# Designing a nanobody against a bacterial PilZ domain-containing protein

The target, a bacterial PilZ domain-containing protein: MADSVDSMEKRRHQRRKVKITALLKMGIYLSGRGYAKDISLSGMCLVAPNLFKFIKQSQINDYLGAHIRIMFPSHALTVTGTLVRIDSAKGEGALAITNTSNDDAWQNICSG

The starting nanobody (both chains are numbered sequentially): EVQLVESGGGLVQAGGSLRLSCVASGIGANVDGMAWYRQPPGNERDWVATIHDDIIVYADSVKGRFTVSRDNAKNTLYLQMNSLEPEDTATYYCWDFVNAIWGQGTLVTVSS

Here is the predicted structure of the unmutated complex.
């Protein structure tokens, strides 16, 4: 039991593979459609080629740290966070979660 | 505090049409980042359509028959429902992803 805190922290980052349709908003003017391909309590990876493929390699650092809002119609749920990685070739982005509109619902979705 | 009020539900014969309205009011109300859901009698609430910026997405079961539109001056979201089928019978709700609030619902009954 000495690692109970470490075990809870590992579960917080444990990723579940999913395919959940997502609508995305970055800043004031950038929006897109995609899906979450994996999720955890602390983050997710998003596939949204119509948003992320148009970011040039030279621009990636300009977008890291940007606030992003994710809307999941299937769950009537909003999740917000900051963009921490962009793979423009794959049309993917990863975010660190800062807030949800329903923490219990998010926890349930992540538990599977 | 934002409030959502749906209207326009009623009894209609199969093949008929109805237009639903969702009026958003209160400080911070607008008609973006919003969706229509429906709850058939004795069933869970199902997603129907979402509008976010210029992106409108429909559930497969309503594509081609239902159309979402909005009037920003009236803070009103619309759902035009054509070619109604008995399976469309449900209480219809609007949902605001930004404020995490539901309307009270409006009942649509489609008779054969």
């Amino acid at each position: 039991m000495a690692d109970s805190v470490d075990s809870m922290e590992k579960r917080r980052h444990q990723r579940r593979k999913v395919k959940i349709t997502a609508l995305l908003k970055m800043g004031i003017y950038l929006s897109g459609r995609g899906y979450a391909k994996d999720i955890s309590l602390s983050g997710m990876c998003l596939v949204a080629p119509n948003l992320f493929k148009f970011i040039k390699q030279s621009q990636i650092n300009d977008y890291l740290g940007a606030h992003i809002r994710i809307m999941f119609p299937s769950h009537a749920l909003t999740v917000t966070g900051t963009l921490v990685r962009i793979d423009s070739a794959k049309g993917e982005g990863a975010l660190a979660i800062t807030n949800t509109s329903n923490d219990d619902a998010w926890q349930n979705i992540c538990s599977g | 505090e934002v409030q959502l009020v749906e209207s326009g539900g009623g009894l209609v014969q199969a093949g008929g049409s109805l237009r639903l309205s969702c009026v958003a009011s209160g400080i911070g109300a607008n008609v973006d980042g919003m969706a229509w859901y429906r709850q058939p009698p004795g069933n869970e609430r199902d997603w129907v359509a979402t509008i976010h910026d210029d992106i409108i997405v429909y559930a497969d079961s309503v594509k081609g028959r239902f159309t979402v539109s909005r009037d920003n001056a009236k803070n009103t979201l619309y759902l035009q429902m054509n070619s109604l089928e008995p399976e469309d019978t449900a209480t219809y709700y609007c949902w605001d992803f930004v404020n995490a609030i539901w309307g009270q619902g409006t009942l649509v009954t489609v008779s054969s």

All structures and outcomes here are computed predictions, and none has been checked by experiment.

## Design 1: D32→I

The nanobody's D32, in CDR1, only grazes the target's K25. With isoleucine in its place, predicted binding is much weaker, and the starting nanobody remains the parent.

The mutant cannot be placed on the target with confidence. Losing a negative charge near a lysine may matter, although so faint a contact hardly explains so large an effect.

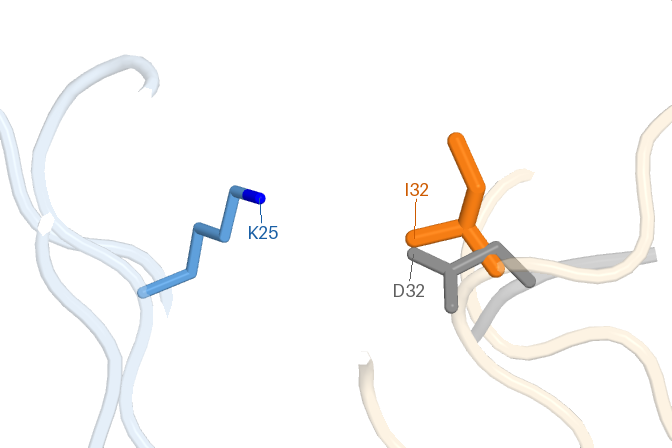
D32→I beside the target's K25, with the old side chain in gray, the new one in orange and target residues in blue. Dashes in these pictures mark polar contacts in a single prediction; the text follows the consensus of the predictions, so the two can differ.

## Design 2: F97→L

In CDR3, F97 lies against the target's M71, F72, P73, A76 and L77, while its backbone hydrogen-bonds to T78. Changing it to leucine has a strongly negative predicted effect, and the mutation is dropped.

No reliable binding arrangement emerges. Leucine is still hydrophobic, but it probably cannot cover the surface that the broad, flat ring does.

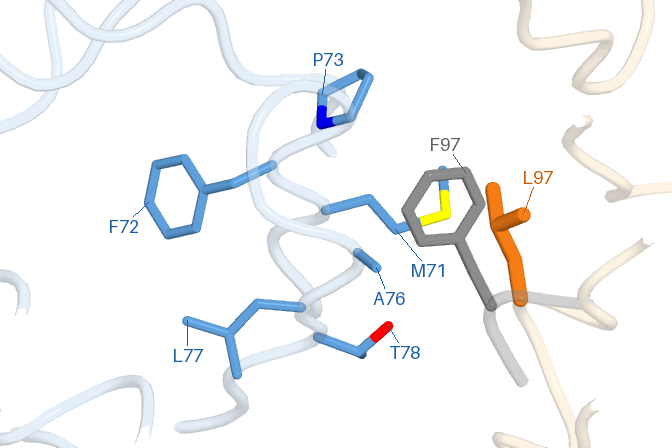
F97→L with the target's M71, F72, P73, A76, L77 and T78.

## Design 3: T50→L

T50 is a small CDR2 residue resting on the target's L23. Leucine here reduces predicted binding, so threonine stays.

The new side chain touches both L23 and P73 on the target, and the nanobody's I55 now meets L23 too. These added contacts do not explain the loss. The site may simply suit a compact residue better.

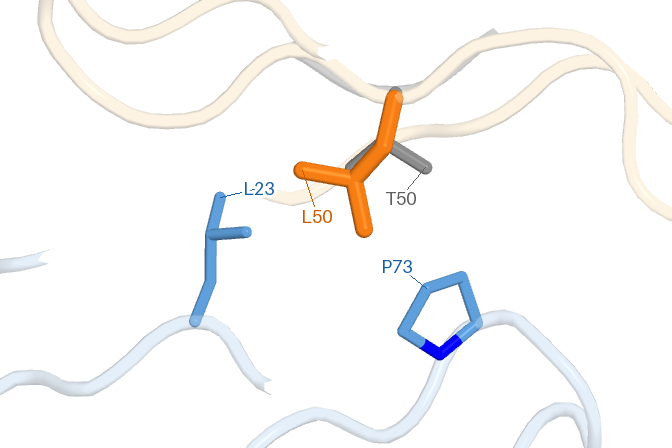
T50→L near the target's L23 and P73.

## Design 4: D53→Y

D53, also in CDR2, forms a salt bridge with the target's K25 and both touches and hydrogen-bonds to its S31. Tyrosine is predicted to be very damaging and is not kept.

The modelled complex becomes uncertain. A likely cause is that a bulky neutral ring cannot replace a short acid fitted between a lysine and a serine.

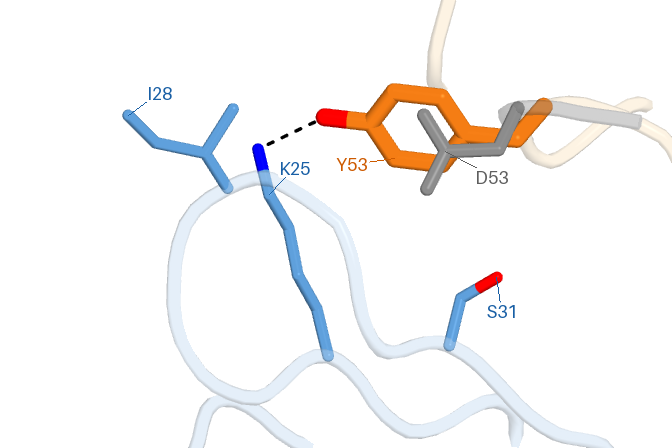
D53→Y with the target's K25, I28 and S31.

## Design 5: H52→F

The nanobody's H52 sits in CDR2 against the target's L23, K25, S31 and M71. Swapping it for phenylalanine leaves predicted binding about the same, and the parent keeps histidine.

The new ring retains L23, K25 and M71 and trades S31 for L24, while the nanobody's F97 loses touch with the target's F72. One flat ring seems able to fill this space about as well as another.

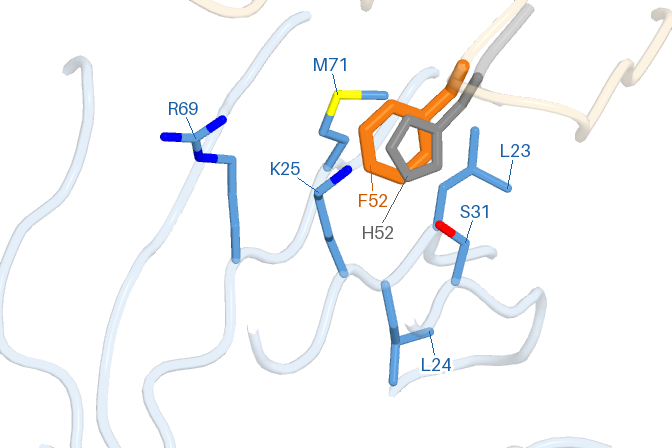
H52→F among the target's L23, L24, K25, S31, R69 and M71.

## Design 6: D53→E

Glutamate keeps the charge of the nanobody's D53 but lengthens the side chain that pairs with the target's K25 and S31. Predicted binding is weaker, and aspartate is retained.

E53 still makes the salt bridge to K25 and the hydrogen bond to S31, but no longer nestles against the serine. That suggests length matters here as well as charge.

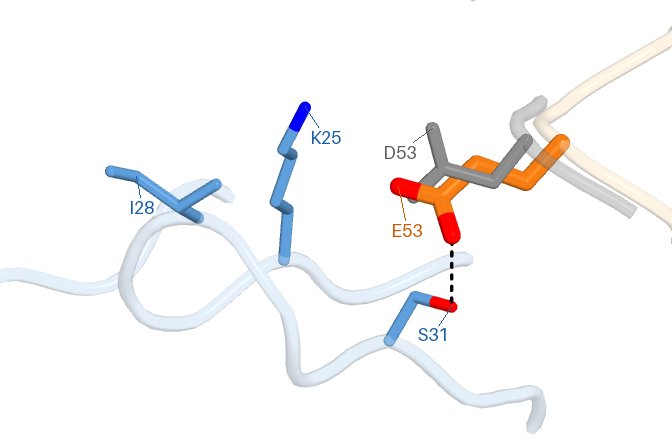
D53→E with the target's K25, I28 and S31.

## Design 7: V57→D

V57, in CDR2, leans on the target's R33. With aspartate there, predicted binding is improved, and this design becomes the parent.

D57 forms a salt bridge with R33, while the nanobody's framework residue Y37 gives up its packing against the target's P73. Pairing with the arginine's charge is plausibly worth more than the contact a short valine can offer.

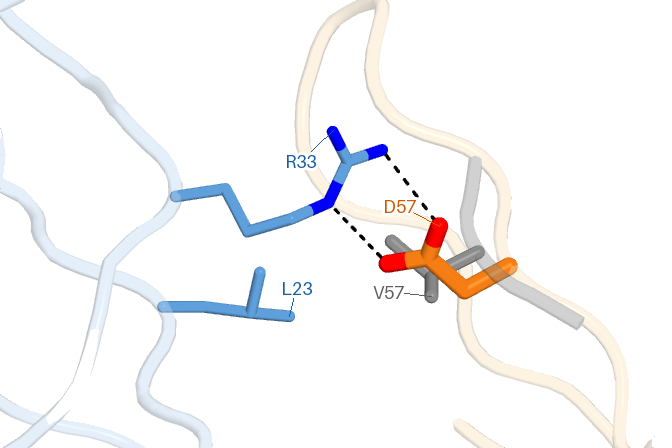
V57→D near the target's L23 and R33.

## Design 8: H52→I

In the new parent, H52 touches the target's L23, K25, S31 and M71 and hydrogen-bonds to the backbone of L24. The predicted effect of isoleucine is negative, so the parent stands.

Of those partners, I52 keeps only L23. Elsewhere, the nanobody's W95 loses the target's A76, and F97 loses F72 and P73. Isoleucine branches close to the backbone and probably lacks the reach to get across to K25 and M71.

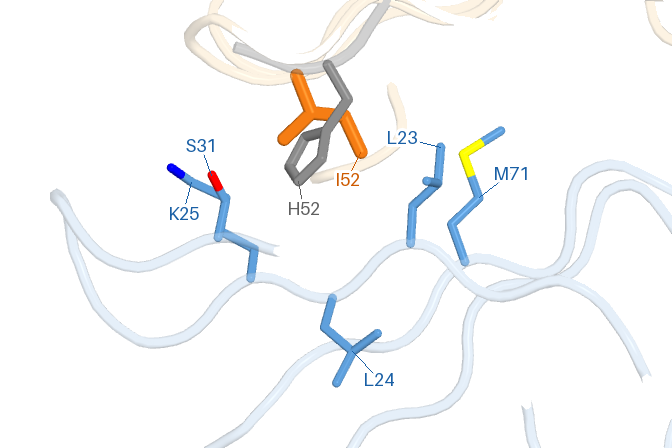
H52→I among the target's L23, L24, K25, S31 and M71.

## Design 9: D32→N

Asparagine preserves the size and much of the polarity of the nanobody's D32, which just brushes the target's K25, but removes its charge. Predicted binding is sharply reduced, and the mutation is discarded.

The prediction does not settle on a trustworthy complex. Since even this close mimic fails, the negative charge itself may be needed, whether to attract K25 or to support the nanobody's own loop.

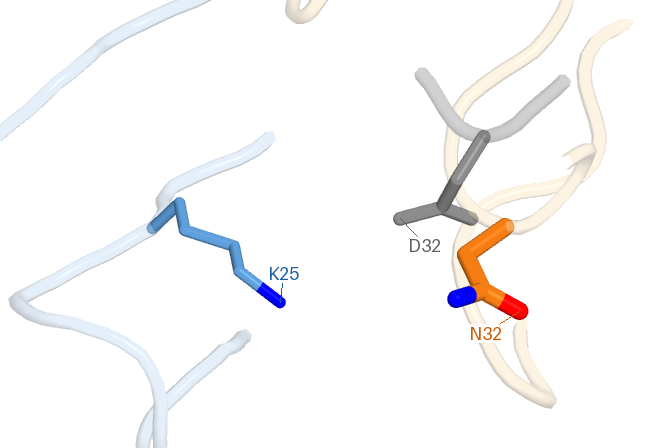
D32→N beside the target's K25.

## Design 10: F97→M

The parent's F97 covers the target's M71, F72, P73 and A76, with a backbone hydrogen bond to T78. Methionine gives weaker predicted binding and is not carried forward.

M97 holds on to M71 and T78 and reaches the target's L23, but leaves F72, P73 and A76. The nanobody's W95 gains contact with the target's L77. A flexible chain appears to be only a partial substitute for the ring.

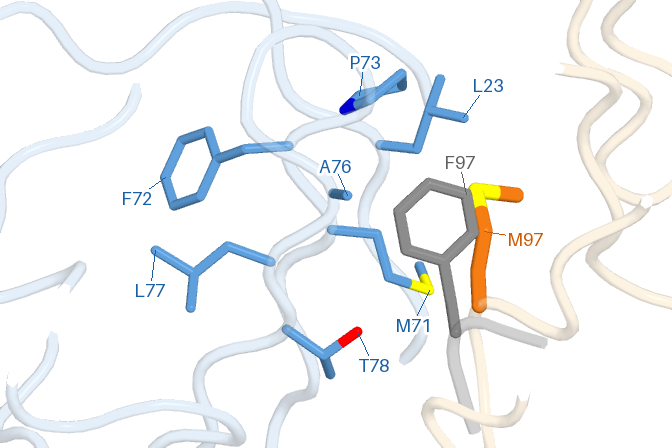
F97→M with the target's L23, M71, F72, P73, A76, L77 and T78.

## Design 11: I55→Q

I55, in CDR2, lies over the target's G32 and R33. Putting glutamine there is predicted to be highly damaging, so isoleucine stays.

Where the mutant would sit is unclear. A glycine in a strand leaves an exposed stretch of backbone, which a firm hydrophobic side chain may cover better than a flexible polar one.

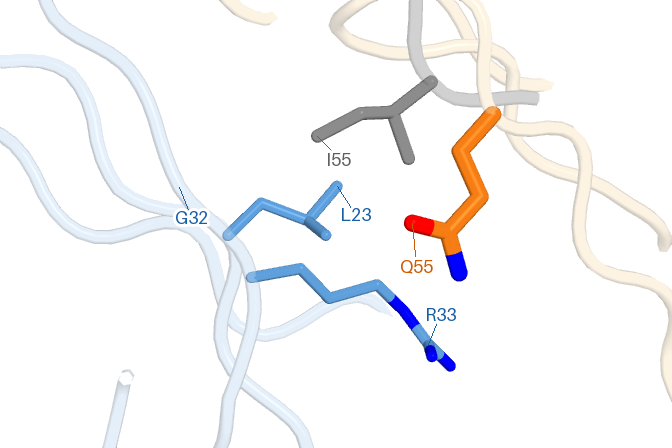
I55→Q near the target's L23, G32 and R33.

## Design 12: D32→A

Alanine trims the nanobody's D32 to a methyl group, removing the acid at the edge of the target's K25. Predicted binding is far weaker, and the parent is unchanged.

Again there is no dependable model of the complex. Large, polar and small neutral replacements have all fared badly, which points to a need for the carboxylate, though the parent's slight contact does not establish why.

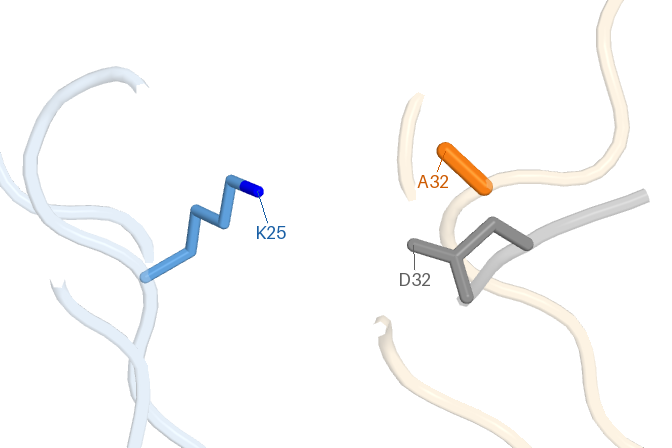
D32→A beside the target's K25.

## Design 13: D57→N

The nanobody's D57 is salt-bridged to the target's R33, and asparagine is its neutral counterpart. The predicted effect is strongly negative, so aspartate remains.

This design cannot be docked with any certainty. Asparagine gives up the charge pairing without offering hydrophobic contact in return, which may explain the loss.

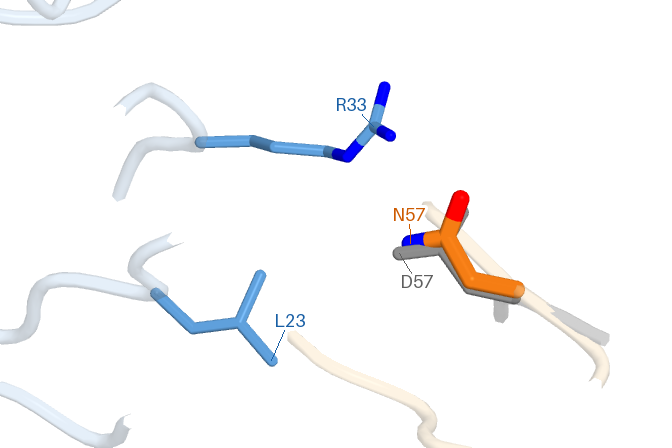
D57→N near the target's L23 and R33.

## Design 14: H52→Q

Glutamine replaces the nanobody's H52, which contacts the target's L23, K25, S31 and M71 and hydrogen-bonds to the L24 backbone. The mutation is predicted to be advantageous, and it joins D57 in the parent.

Q52 keeps K25, M71 and the bond to L24, and adds a hydrogen bond to the target's R69. Nearby, the nanobody's D32 now forms a salt bridge with K25, and I55 exchanges the target's R33 for S31. Glutamine seems to combine the reach of a ring with a polar tip that can engage both backbone and arginine.

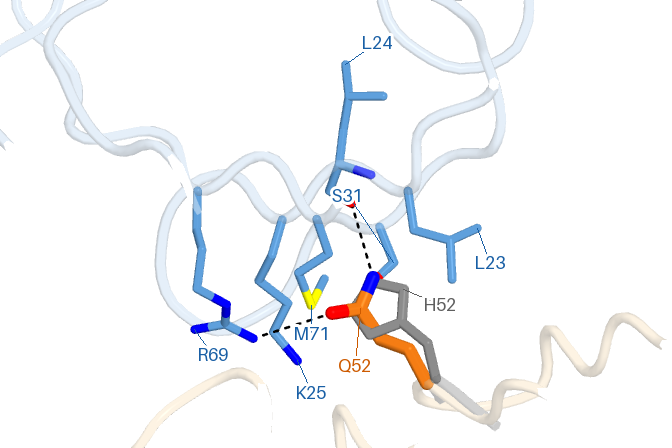
H52→Q among the target's L23, L24, K25, S31, R69 and M71.

## Design 15: F97→L

Leucine is tried at position 97 again, now alongside Q52 and D57. The parent's F97 spans the target's M71, F72, P73, A76 and L77 and bonds through its backbone to T78. Predicted binding is greatly reduced, and phenylalanine is kept.

L97 retains only M71 and the T78 bond. The losses spread along the nanobody: D32 drops its salt bridge to K25, Q52 leaves M71, and D53 stops packing against S31. The ring probably helps seat the whole interface.

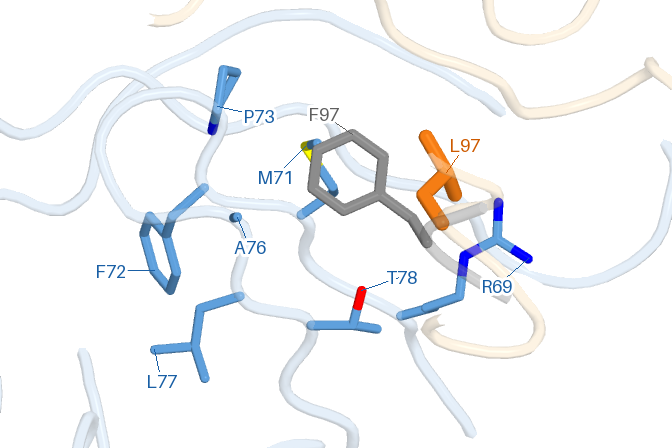
F97→L with the target's R69, M71, F72, P73, A76, L77 and T78.

## Design 16: I55→G

The nanobody's I55 now rests on the target's L23, S31 and G32. Removing its side chain makes predicted binding much weaker, and the mutation is set aside.

The model offers no convincing placement. Together with the glutamine result, this suggests a need for hydrophobic bulk, although glycine could also loosen CDR2.

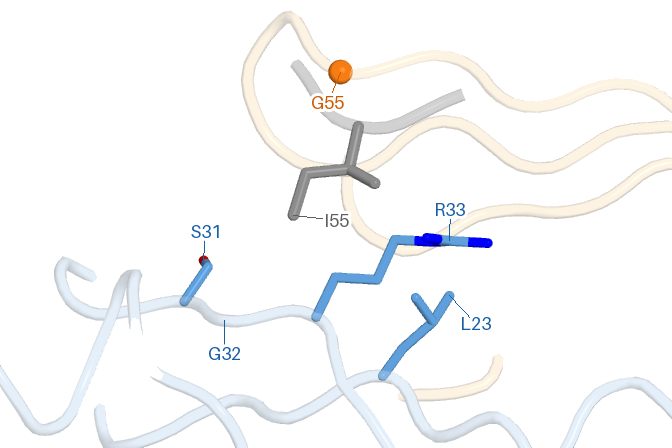
I55→G near the target's L23, S31, G32 and R33.

## Design 17: D53→G

Glycine removes the side chain with which the nanobody's D53 holds the target's K25 and S31. This is predicted to be severely damaging, and the parent carries on.

G53 makes no consistent contact with the target. Both neutral replacements here cost more than glutamate does, so charge appears to come first and exact length second.

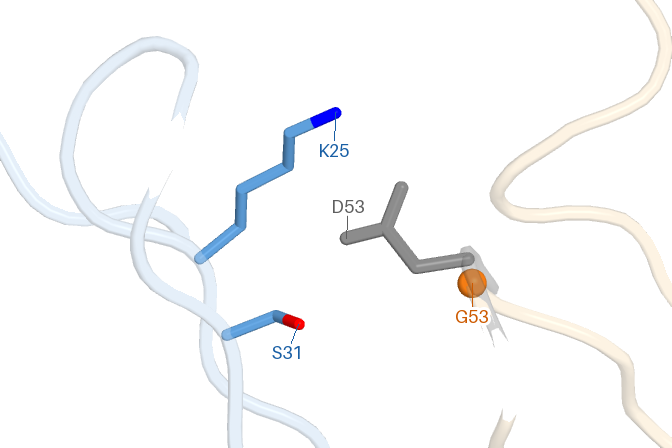
D53→G with the target's K25 and S31.

## Design 18: D57→L

Leucine replaces the nanobody's D57, the salt-bridge partner of the target's R33. Predicted binding is stronger, and the mutation is kept.

L57 lies against both R33 and the target's L23. Arginine has a hydrocarbon stem as well as a charged tip, so this site seems to reward either charge pairing or hydrophobic contact. Leucine reaches farther than the original valine, while asparagine supplies neither kind of interaction.

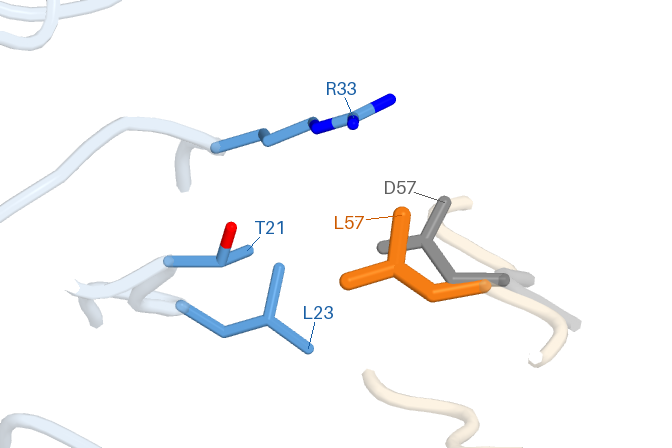
D57→L near the target's T21, L23 and R33.

## What this target wants from a binder

The best design is Design 18, which carries H52→Q/V57→L relative to the start. Its predicted binding is much stronger than the starting nanobody's, and its interface is modelled with confidence.

Its sequence: EVQLVESGGGLVQAGGSLRLSCVASGIGANVDGMAWYRQPPGNERDWVATIQDDIILYADSVKGRFTVSRDNAKNTLYLQMNSLEPEDTATYYCWDFVNAIWGQGTLVTVSS

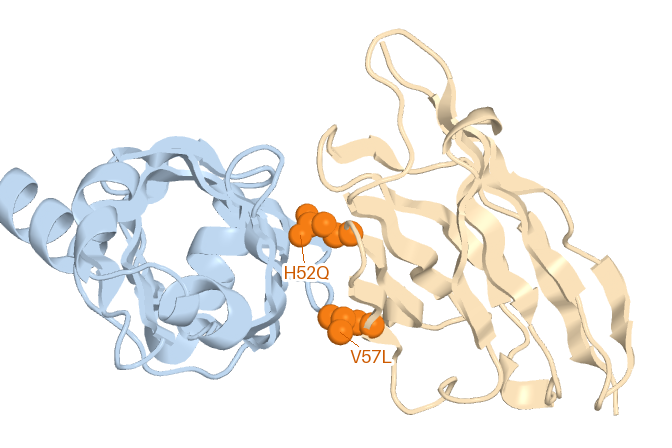
The whole final complex, with the target in pale blue, the nanobody in pale orange and the side chains that differ from the start as orange spheres.

The nanobody sits mostly on the target's strands. Around the target's K25, the predictions favor aspartates at nanobody positions 32 and 53, both of which form salt bridges to it in the final design. Between the target's L24 backbone and R69, they favor glutamine at position 52, where it can hydrogen-bond to both.

The other preferences are largely for close packing. Phenylalanine at 97 covers the target's M71, F72, P73, A76 and L77, isoleucine at 55 covers L23 and G32, and leucine at 57 spans L23 and R33, with aspartate the runner-up there. The compact threonine at 50 fits against L23 and P73. The nanobody's Y37, W47, W95 and W102 also gather around the target's P73 and A76, but their importance is untested.

The predictions argue against neutralizing either aspartate near K25, lengthening D53, or replacing the ring at 97 with leucine or methionine. They also disfavor leucine at 50, isoleucine at 52, glutamine or glycine at 55, and asparagine at 57.